# Reviewing a minibinder against STN1

The starting design was a 64-residue minibinder, modelled with two helices lying against STN1, a subunit of the CST complex, from Pentapetalae plants.

Target sequence: MDALYNTHVKLLAFDFLSLTPSSSDPTSFSRKPSPLFFSRAETLGVVTTRELKPNRFLKFTIDDGTGCIPCILWLNHLTSPYFSRRSPPDVRLIASVAARFASQIQLGVVARVRGKITAYRGSVQITQLSNIFEVFGIVIDGELEYCNFGHP

Starting binder sequence: DEEFIDALAEIFKQAANVLDFALVDEFRDFFFEVLRRYGDDPEKILRALREKLEELERRKAANQ

A model of the two together, with the target as the first chain:
């Protein structure tokens, strides 16, 4: 088993945006010329765009100074087939926790985001945080100088 | 109730930060079991989750 299979690999956006999918496993990615493949990434930066669709998703971008990584946080727990066999109060609790995370991801906040890497139109994105624990892997490490940009 | 949600969010953040994917799956399954067993007792839920997280962290460290 590849040691990186279950690991979120830390990448700068410059390196993340150069990832290519494996020809034998399109869910795995590598940065050439490295022979190592991985399927999950971690990024740290400032939230620079934000689009919230309640009970569907939060889309946002992380800017780490080397580029911008698009991210998605799924908020569709109440309608997801994954939870169809769970009791409604339990699903509402999980949805409430996810909504709490979404409320912390605001423009100008420093956020650490973990998730699966997906490809879109030949480019890579962190576009799906579809596992309940991937949702919970978003860590707000504190606010960098957001007030400095927003202070008059 | 808001205090309970905040405590869960912190526990889930810790789990996502310290556990590998396989252990996160085990923690998720345990979470649903705890809700089923202790569904109306937030303090028992939080205690059980914290104890499980500590166990999984120890198991991960022992495997390194």
């Amino acid at each position: 088993m590849d040691a990186l299979y279950n690991t979120h690999v830390k990448l700068l956006a410059f390196d993340f945006l150069s990832l290519t999918p494996s020809s034998s496993d399109p869910t795995s990615f590598s940065r050439k010329p490295s022979p190592l493949f991985f399927s999950r990434a971690e990024t740290l930066g400032v939230v620079t765009t934000r689009e919230l669709k309640p009970n569907r998703f939060l889309k946002f971008t992380i800017d780490d100074g080397t580029g911008c990584i698009p991210c998605i946080l799924w908020l569709n727990h109440l309608t997801s087939p994954y939870f169809s066999r769970r009791s409604p109060p339990d699903v509402r609790l999980i949805a409430s926790v996810a909504a709490r995370f979404a409320s912390q991801i605001q423009l100008g906040v420093v956020a650490r985001v973990r998730g699966k890497i997906t490809a879109y139109r030949g480019s890579v994105q962190i576009t799906q945080l579809s596992n309940i624990f991937e949702v919970f892997g978003i860590v707000i490490d504190g606010e960098l100088e957001y007030c400095n940009f927003g202070h008059p | 109730d808001e205090e309970f949600i905040d405590a869960l969010a912190e526990i889930f953040k810790q789990a996502a930060n310290v556990l590998d994917f396989a252990l996160v799956d085990e923690f998720r399954d345990f979470f649903f079991e705890v809700l089923r067993r202790y569904g109306d007792d937030p303090e028992k839920i939080l205690r059980a989750l914290r104890e499980k997280l500590e166990e999984l962290e120890r198991r991960k460290a022992a495997n390194q």

The binder's first helix ran along a target helix bearing L93, V97, R100 and F101. Its second helix covered the target's I94, I132 and F133, with one end near N6 and R40 and the other near R86 and D90.

Nothing was measured in a lab: all structures and effects came from computational prediction. Each variant was built on, and compared with, the best design so far, called the baseline.

## 1. A9R and F12Y

Binder A9 rested against the target's F101, and binder F12 against V97 and F136. Under the A9R and F12Y variant, interaction with the target was predicted to be strongly disfavoured, and the pair was dropped. No reliable placement emerged. Either a charge near the target's R100 or a hydroxyl in a nonpolar patch could have been responsible.

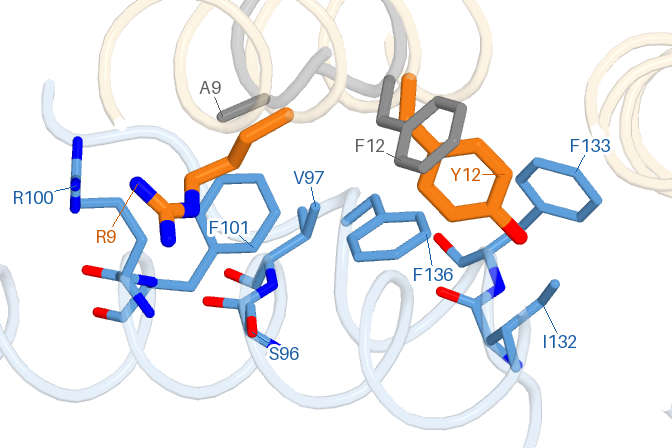
A9R and F12Y overlaid on the earlier pose near target V97, R100, F101 and F136, with old side chains gray, new ones orange and target residues blue. Here and below, any dashes link polar atoms that lie close in one sampled model; a bond that most other predictions lack is treated as absent in the text.

## 2. D20Q and F27E

Binder D20, in a loop, had no consistent target partner, while F27 lay against the target's F133. Following D20Q and F27E, predicted binding was reduced, so the baseline stood. The pose became uncertain. Trading an aromatic contact for a carboxylate was a plausible cost, though the loop replacement may also have mattered.

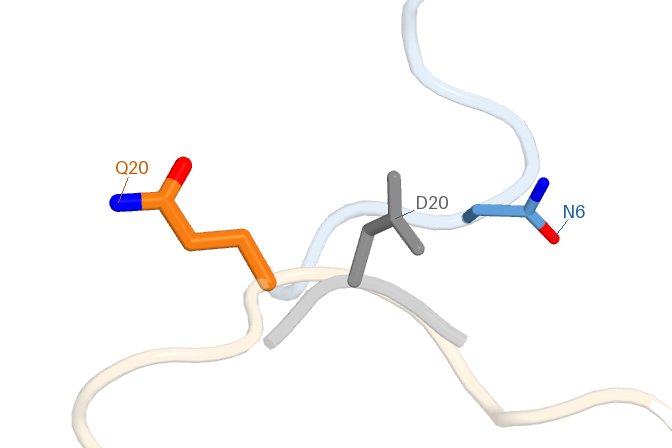
D20Q overlaid on the earlier pose, beside target N6.

## 3. N17D and F21M

Binder N17 hydrogen-bonded to the target's R112, and binder F21 touched N6 and R40. In the N17D and F21M variant, the modelled interaction was about preserved, and neither replacement was kept. D17 formed salt bridges with target R112 and R114, while M21 added target H8 and E134. These extra contacts brought no clear net gain.

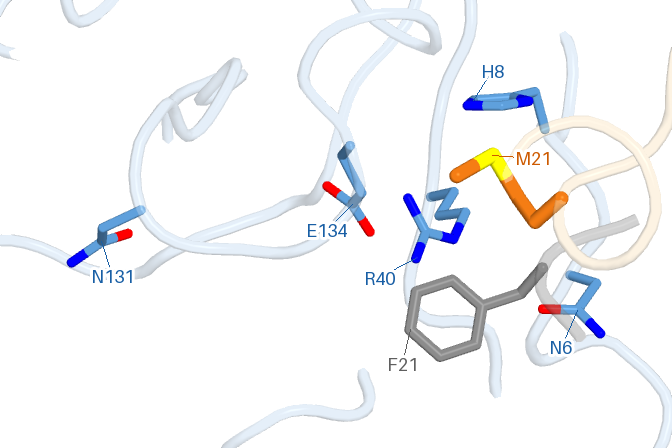
F21M with target N6, H8, R40 and E134.

## 4. R28V and F32R

Binder R28 lay across the target's I132 and F133, and binder F32 met R86, I94 and I132. Where R28V and F32R were made, predicted affinity fell steeply, and both were discarded. The binder's position could not be trusted. Arginine at 32 may have been repelled by target R86, and valine at 28 may have been too short.

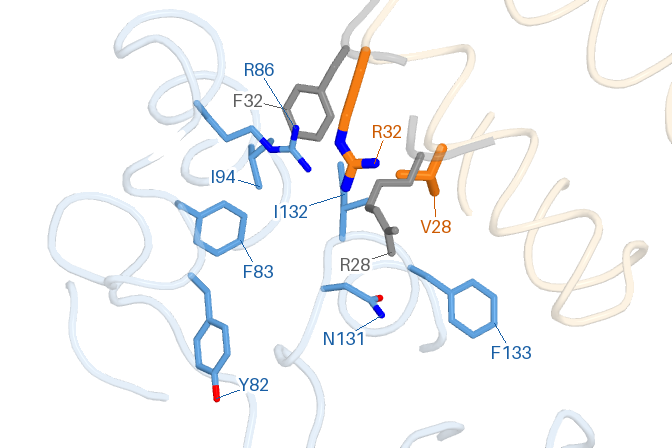
R28V and F32R with target R86, I94, I132 and F133.

## 5. E2D and F31Y

Binder E2 formed a salt bridge with the target's R100, and binder F31 sat against I94. With E2D and F31Y, the binder was predicted to hold the target far less firmly, leaving the baseline unchanged. No dependable pose resulted. Both replacements looked conservative, but aspartate has less reach, and tyrosine's hydroxyl may have lacked a partner.

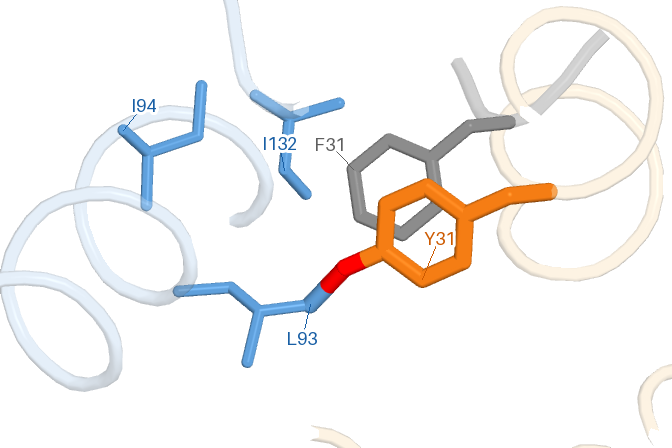
F31Y with target L93, I94 and I132.

## 6. K13Y

Binder K13 lay against the target's F101. Under the K13Y variant, the computed interaction was disfavoured, so lysine stayed. The tyrosine instead touched target V139 and hydrogen-bonded to the backbone of I140. Those contacts apparently did not make up for leaving F101, whose ring can be covered by a lysine's flexible carbon chain.

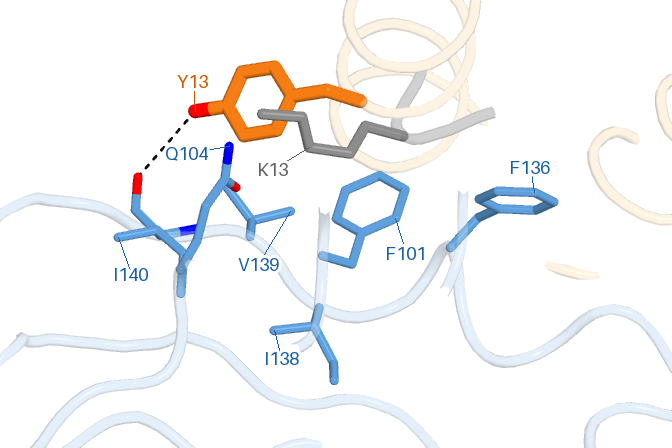
K13Y with target F101, Q104, V139 and I140.

## 7. F21V and F31Y

Binder F21 contacted the target's N6 and R40, and binder F31 contacted I94. Following F21V and F31Y, predicted binding was greatly reduced, and the pair was set aside. The model found no convincing arrangement. F31Y had now appeared in two large losses, which made it suspect, although valine's own effect remained unknown.

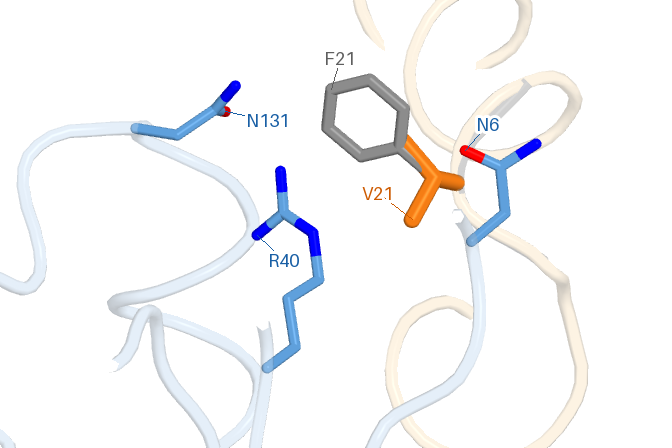
F21V overlaid on the earlier pose, near target N6 and R40.

## 8. A9L and A16N

Binder A9 touched only the target's F101, and the backbone of binder A16 hydrogen-bonded to R114. In the A9L and A16N variant, the predicted interaction was strengthened, and this became the baseline. L9 reached target V97 and R100 as well as F101. N16 kept the backbone bond, leaned on target F136 and hydrogen-bonded to its backbone. Both probably filled space that alanine had left open, but their shares could not be separated.

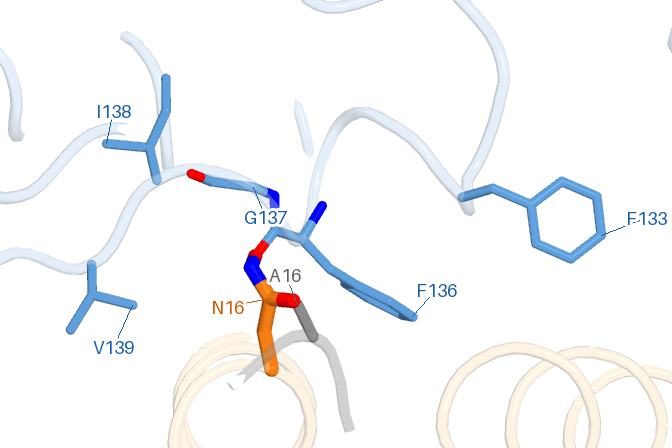
A16N with target F133, F136 and G137.

## 9. E2A and L9T

Binder E2 paired with the target's R100, while L9 spanned V97, R100 and F101. Where E2A and L9T were made, computed affinity dropped sharply, and neither was retained. A2 had no lasting contact, and T9 kept only target F101. Losing a salt bridge and nonpolar coverage together, both involving R100, was the likely cause.

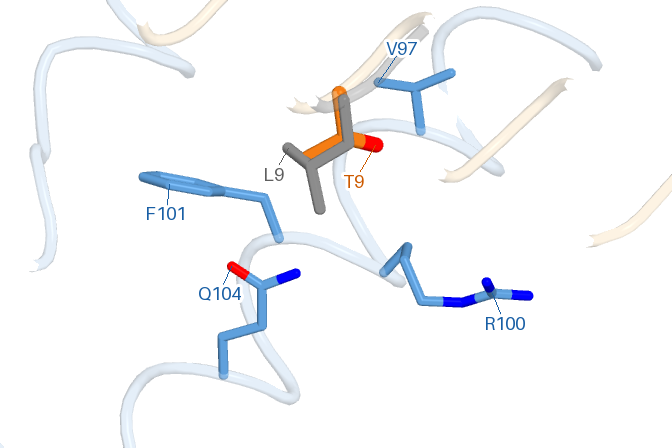
L9T with target V97, R100 and F101.

## 10. R28L and F32V

Binder R28 covered the target's I132 and F133, and binder F32 lay against R86 and I94. With R28L and F32V, the binder was expected to hold the target much less firmly, so the baseline remained. Its placement was unreliable. Both new side chains were nonpolar, suggesting that hydrophobicity alone was insufficient here; valine may have left much of the ring's space empty.

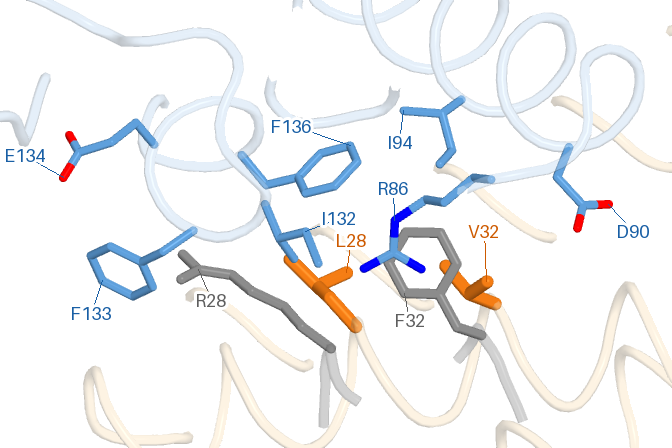
R28L and F32V with target R86, I94, I132 and F133.

## 11. I5N and L8I

Binder I5 touched the target's S96, V97 and R100, and binder L8 touched L93 and V97. Under the I5N and L8I variant, the modelled interaction was heavily disfavoured, and both were dropped. No trustworthy pose was obtained. Asparagine put a polar amide into largely nonpolar packing, while isoleucine's branch near the backbone could have altered the fit.

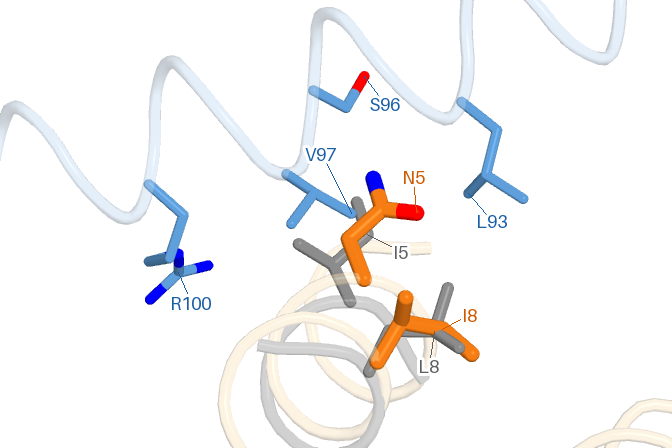
I5N and L8I overlaid on the earlier pose, near target L93, S96, V97 and R100.

## 12. F21L

Binder F21 still rested on the target's N6 and R40. Following F21L, predicted binding was enhanced, and the variant became the baseline. Leucine kept the same partners. Elsewhere, binder N16 gained a hydrogen bond to the backbone of target F133, while binder N17 lost its bond to R112. Leucine may have let the binder settle differently, but the contacts did not clearly explain the gain.

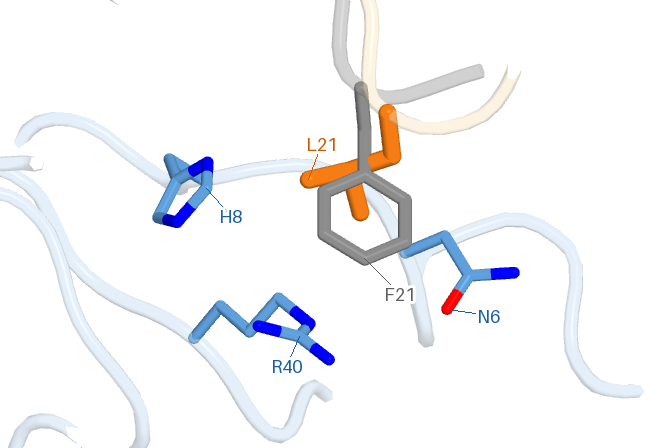
F21L with target N6, H8 and R40.

## 13. L9V

In this baseline, binder L9 touched the target's V97, R100, F101 and F136. In the L9V variant, the predicted interaction was greatly weakened, so leucine stayed. Valine no longer reached F136, and binder N16 lost its bond to the backbone of target F133. This lone replacement suggested that leucine's length mattered, consistent with the earlier result involving threonine. Valine's poorer helix-forming tendency may also have contributed.

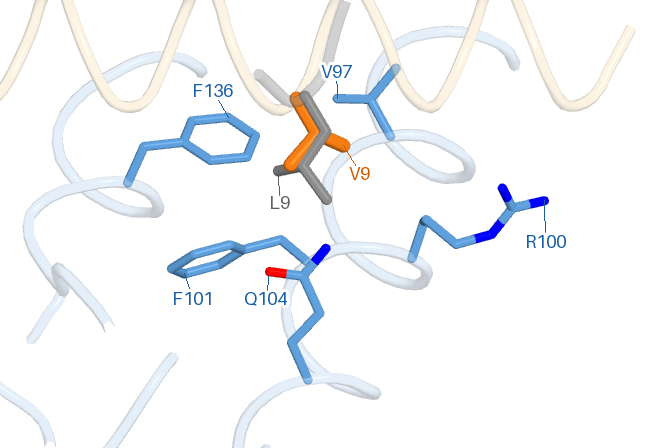
L9V with target V97, R100, F101 and F136.

## 14. L21K

Binder L21 sat against the target's N6 and R40. Where L21K was made, expected affinity fell a long way, and leucine was retained. The model could not place the binder with confidence. A positive charge beside target R40 was the likely problem, since the other residues tried here were uncharged.

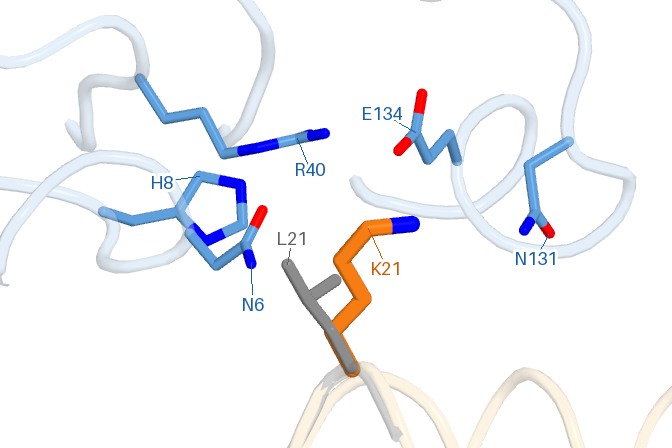
L21K overlaid on the earlier pose, near target N6, H8, R40 and E134.

## 15. R28E and F32W

Binder R28 hydrogen-bonded to the target's Y82 and covered I132 and F133, close to the like-charged R86. Binder F32 touched target F83, R86 and I94. With R28E and F32W, the binder was predicted to hold the target more firmly, and both entered the baseline. E28 kept arginine's contacts without the repulsion. W32 exchanged target I94 for D90, while binder F12 picked up I94. Charge relief, the broader ring or both could have produced the gain.

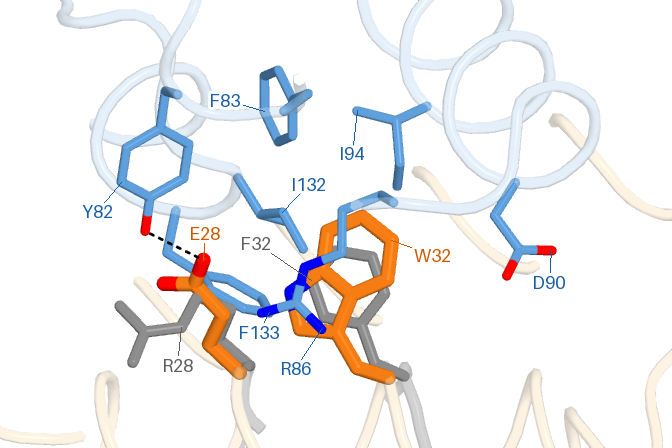
R28E and F32W with target Y82, F83, R86, D90, I132 and F133.

## 16. E2R and E28Y

Binder E2 bridged to the target's R100, and binder E28 bonded to Y82 while lying on I132 and F133. Under the E2R and E28Y variant, interaction was predicted to be strongly disfavoured, so both glutamates stayed. The pose was left in doubt. Arginine at 2 would have turned attraction to R100 into repulsion, and tyrosine may have crowded position 28.

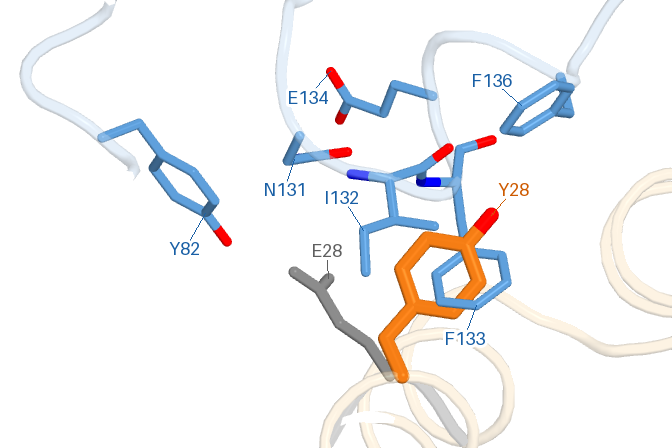
E28Y overlaid on the earlier pose, near target Y82, I132 and F133.

## 17. L21Y and L35I

Binder L21 touched the target's N6 and R40, and binder L35 touched D90 and L93. Following L21Y and L35I, computed binding was essentially unaltered, and the baseline was kept. Y21 added hydrogen bonds to target R40 and E134, and binder N16 regained its backbone bond to R114. However, I35 lost target L93 and binder W32 lost D90, so gains and losses may have cancelled.

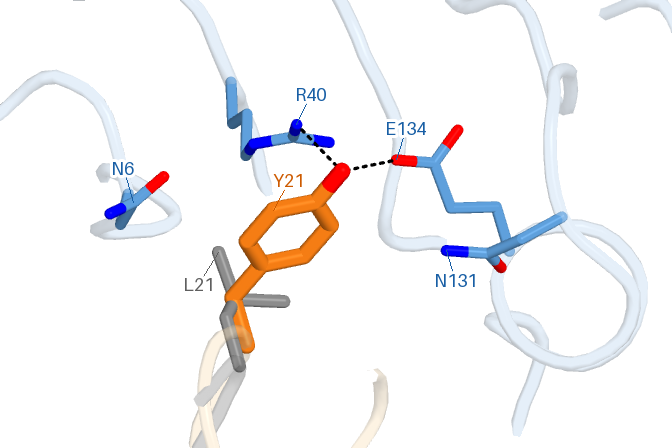
L21Y with target N6, R40 and E134.

## 18. N16S and L21Y

Binder N16 bonded to the backbone of the target's F133 and leaned on F136, while binder L21 met N6 and R40. In the N16S and L21Y variant, the predicted interaction was roughly preserved, and neither was adopted. S16 bonded to the backbone at target F133 and G137, and Y21 to target H8 and R40. The new bonds may merely have replaced bonds to water.

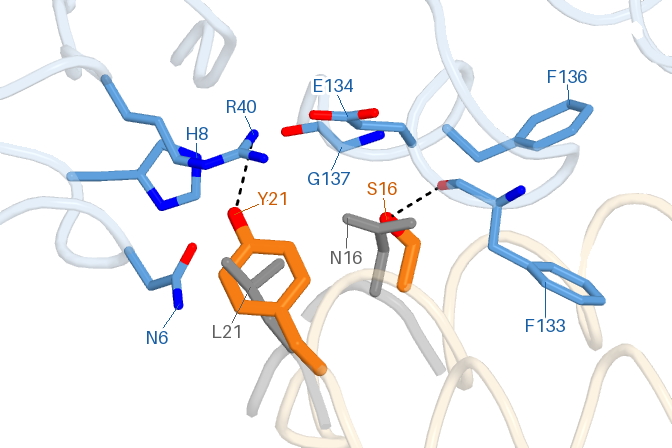
N16S and L21Y with target H8, R40, F133, F136 and G137.

## The final design and what the target favoured

The best design carried A9L, A16N, F21L, R28E and F32W. It was predicted to bind far better than the start, with a confidently modelled interface.

Final binder sequence: DEEFIDALLEIFKQANNVLDLALVDEFEDFFWEVLRRYGDDPEKILRALREKLEELERRKAANQ

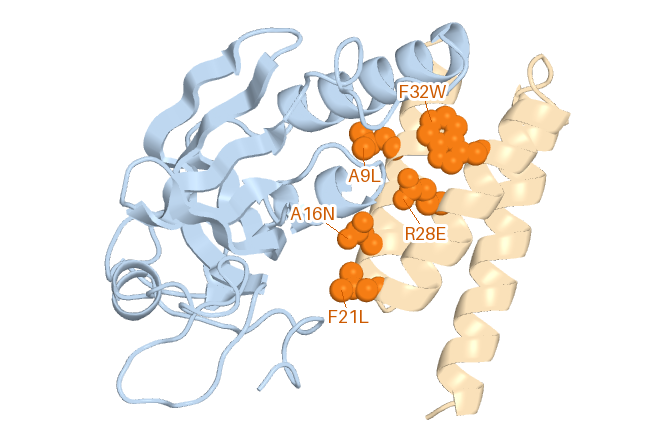
The whole final complex, with the target pale blue, the binder pale orange and side chains that differ from the start shown as orange spheres.

The predictions favoured a continuous nonpolar face, with binder I5, L8, L9, F12, F27 and F31 covering the target's L93, I94, V97, F101, F133 and F136. The clearest evidence came from single replacements: leucine over valine at binder position 9, lysine over tyrosine at 13, and leucine over phenylalanine or lysine at 21. Methionine and tyrosine at 21 appeared tolerable in combination with other changes.

Around that face, the predictions favoured acidic binder residues at 2 and 6 beside target R100, and a small polar residue at 16, asparagine or serine, able to bond to the target backbone near F133. Glutamate at 28 with tryptophan at 32 suited the patch around target Y82, F83 and R86. These preferences were less certain, since position 6 was never varied and the others changed only in pairs.

The predictions argued against new positive charges near the target's R40, R86 and R100, shorter side chains at binder positions 9 and 32, and polar replacements at 5, 12, 27 and 31, though most of that evidence also came from pairs. Extra hydrogen bonds and salt bridges did not reliably improve predicted binding, so the first priority was to keep the nonpolar face closely fitted.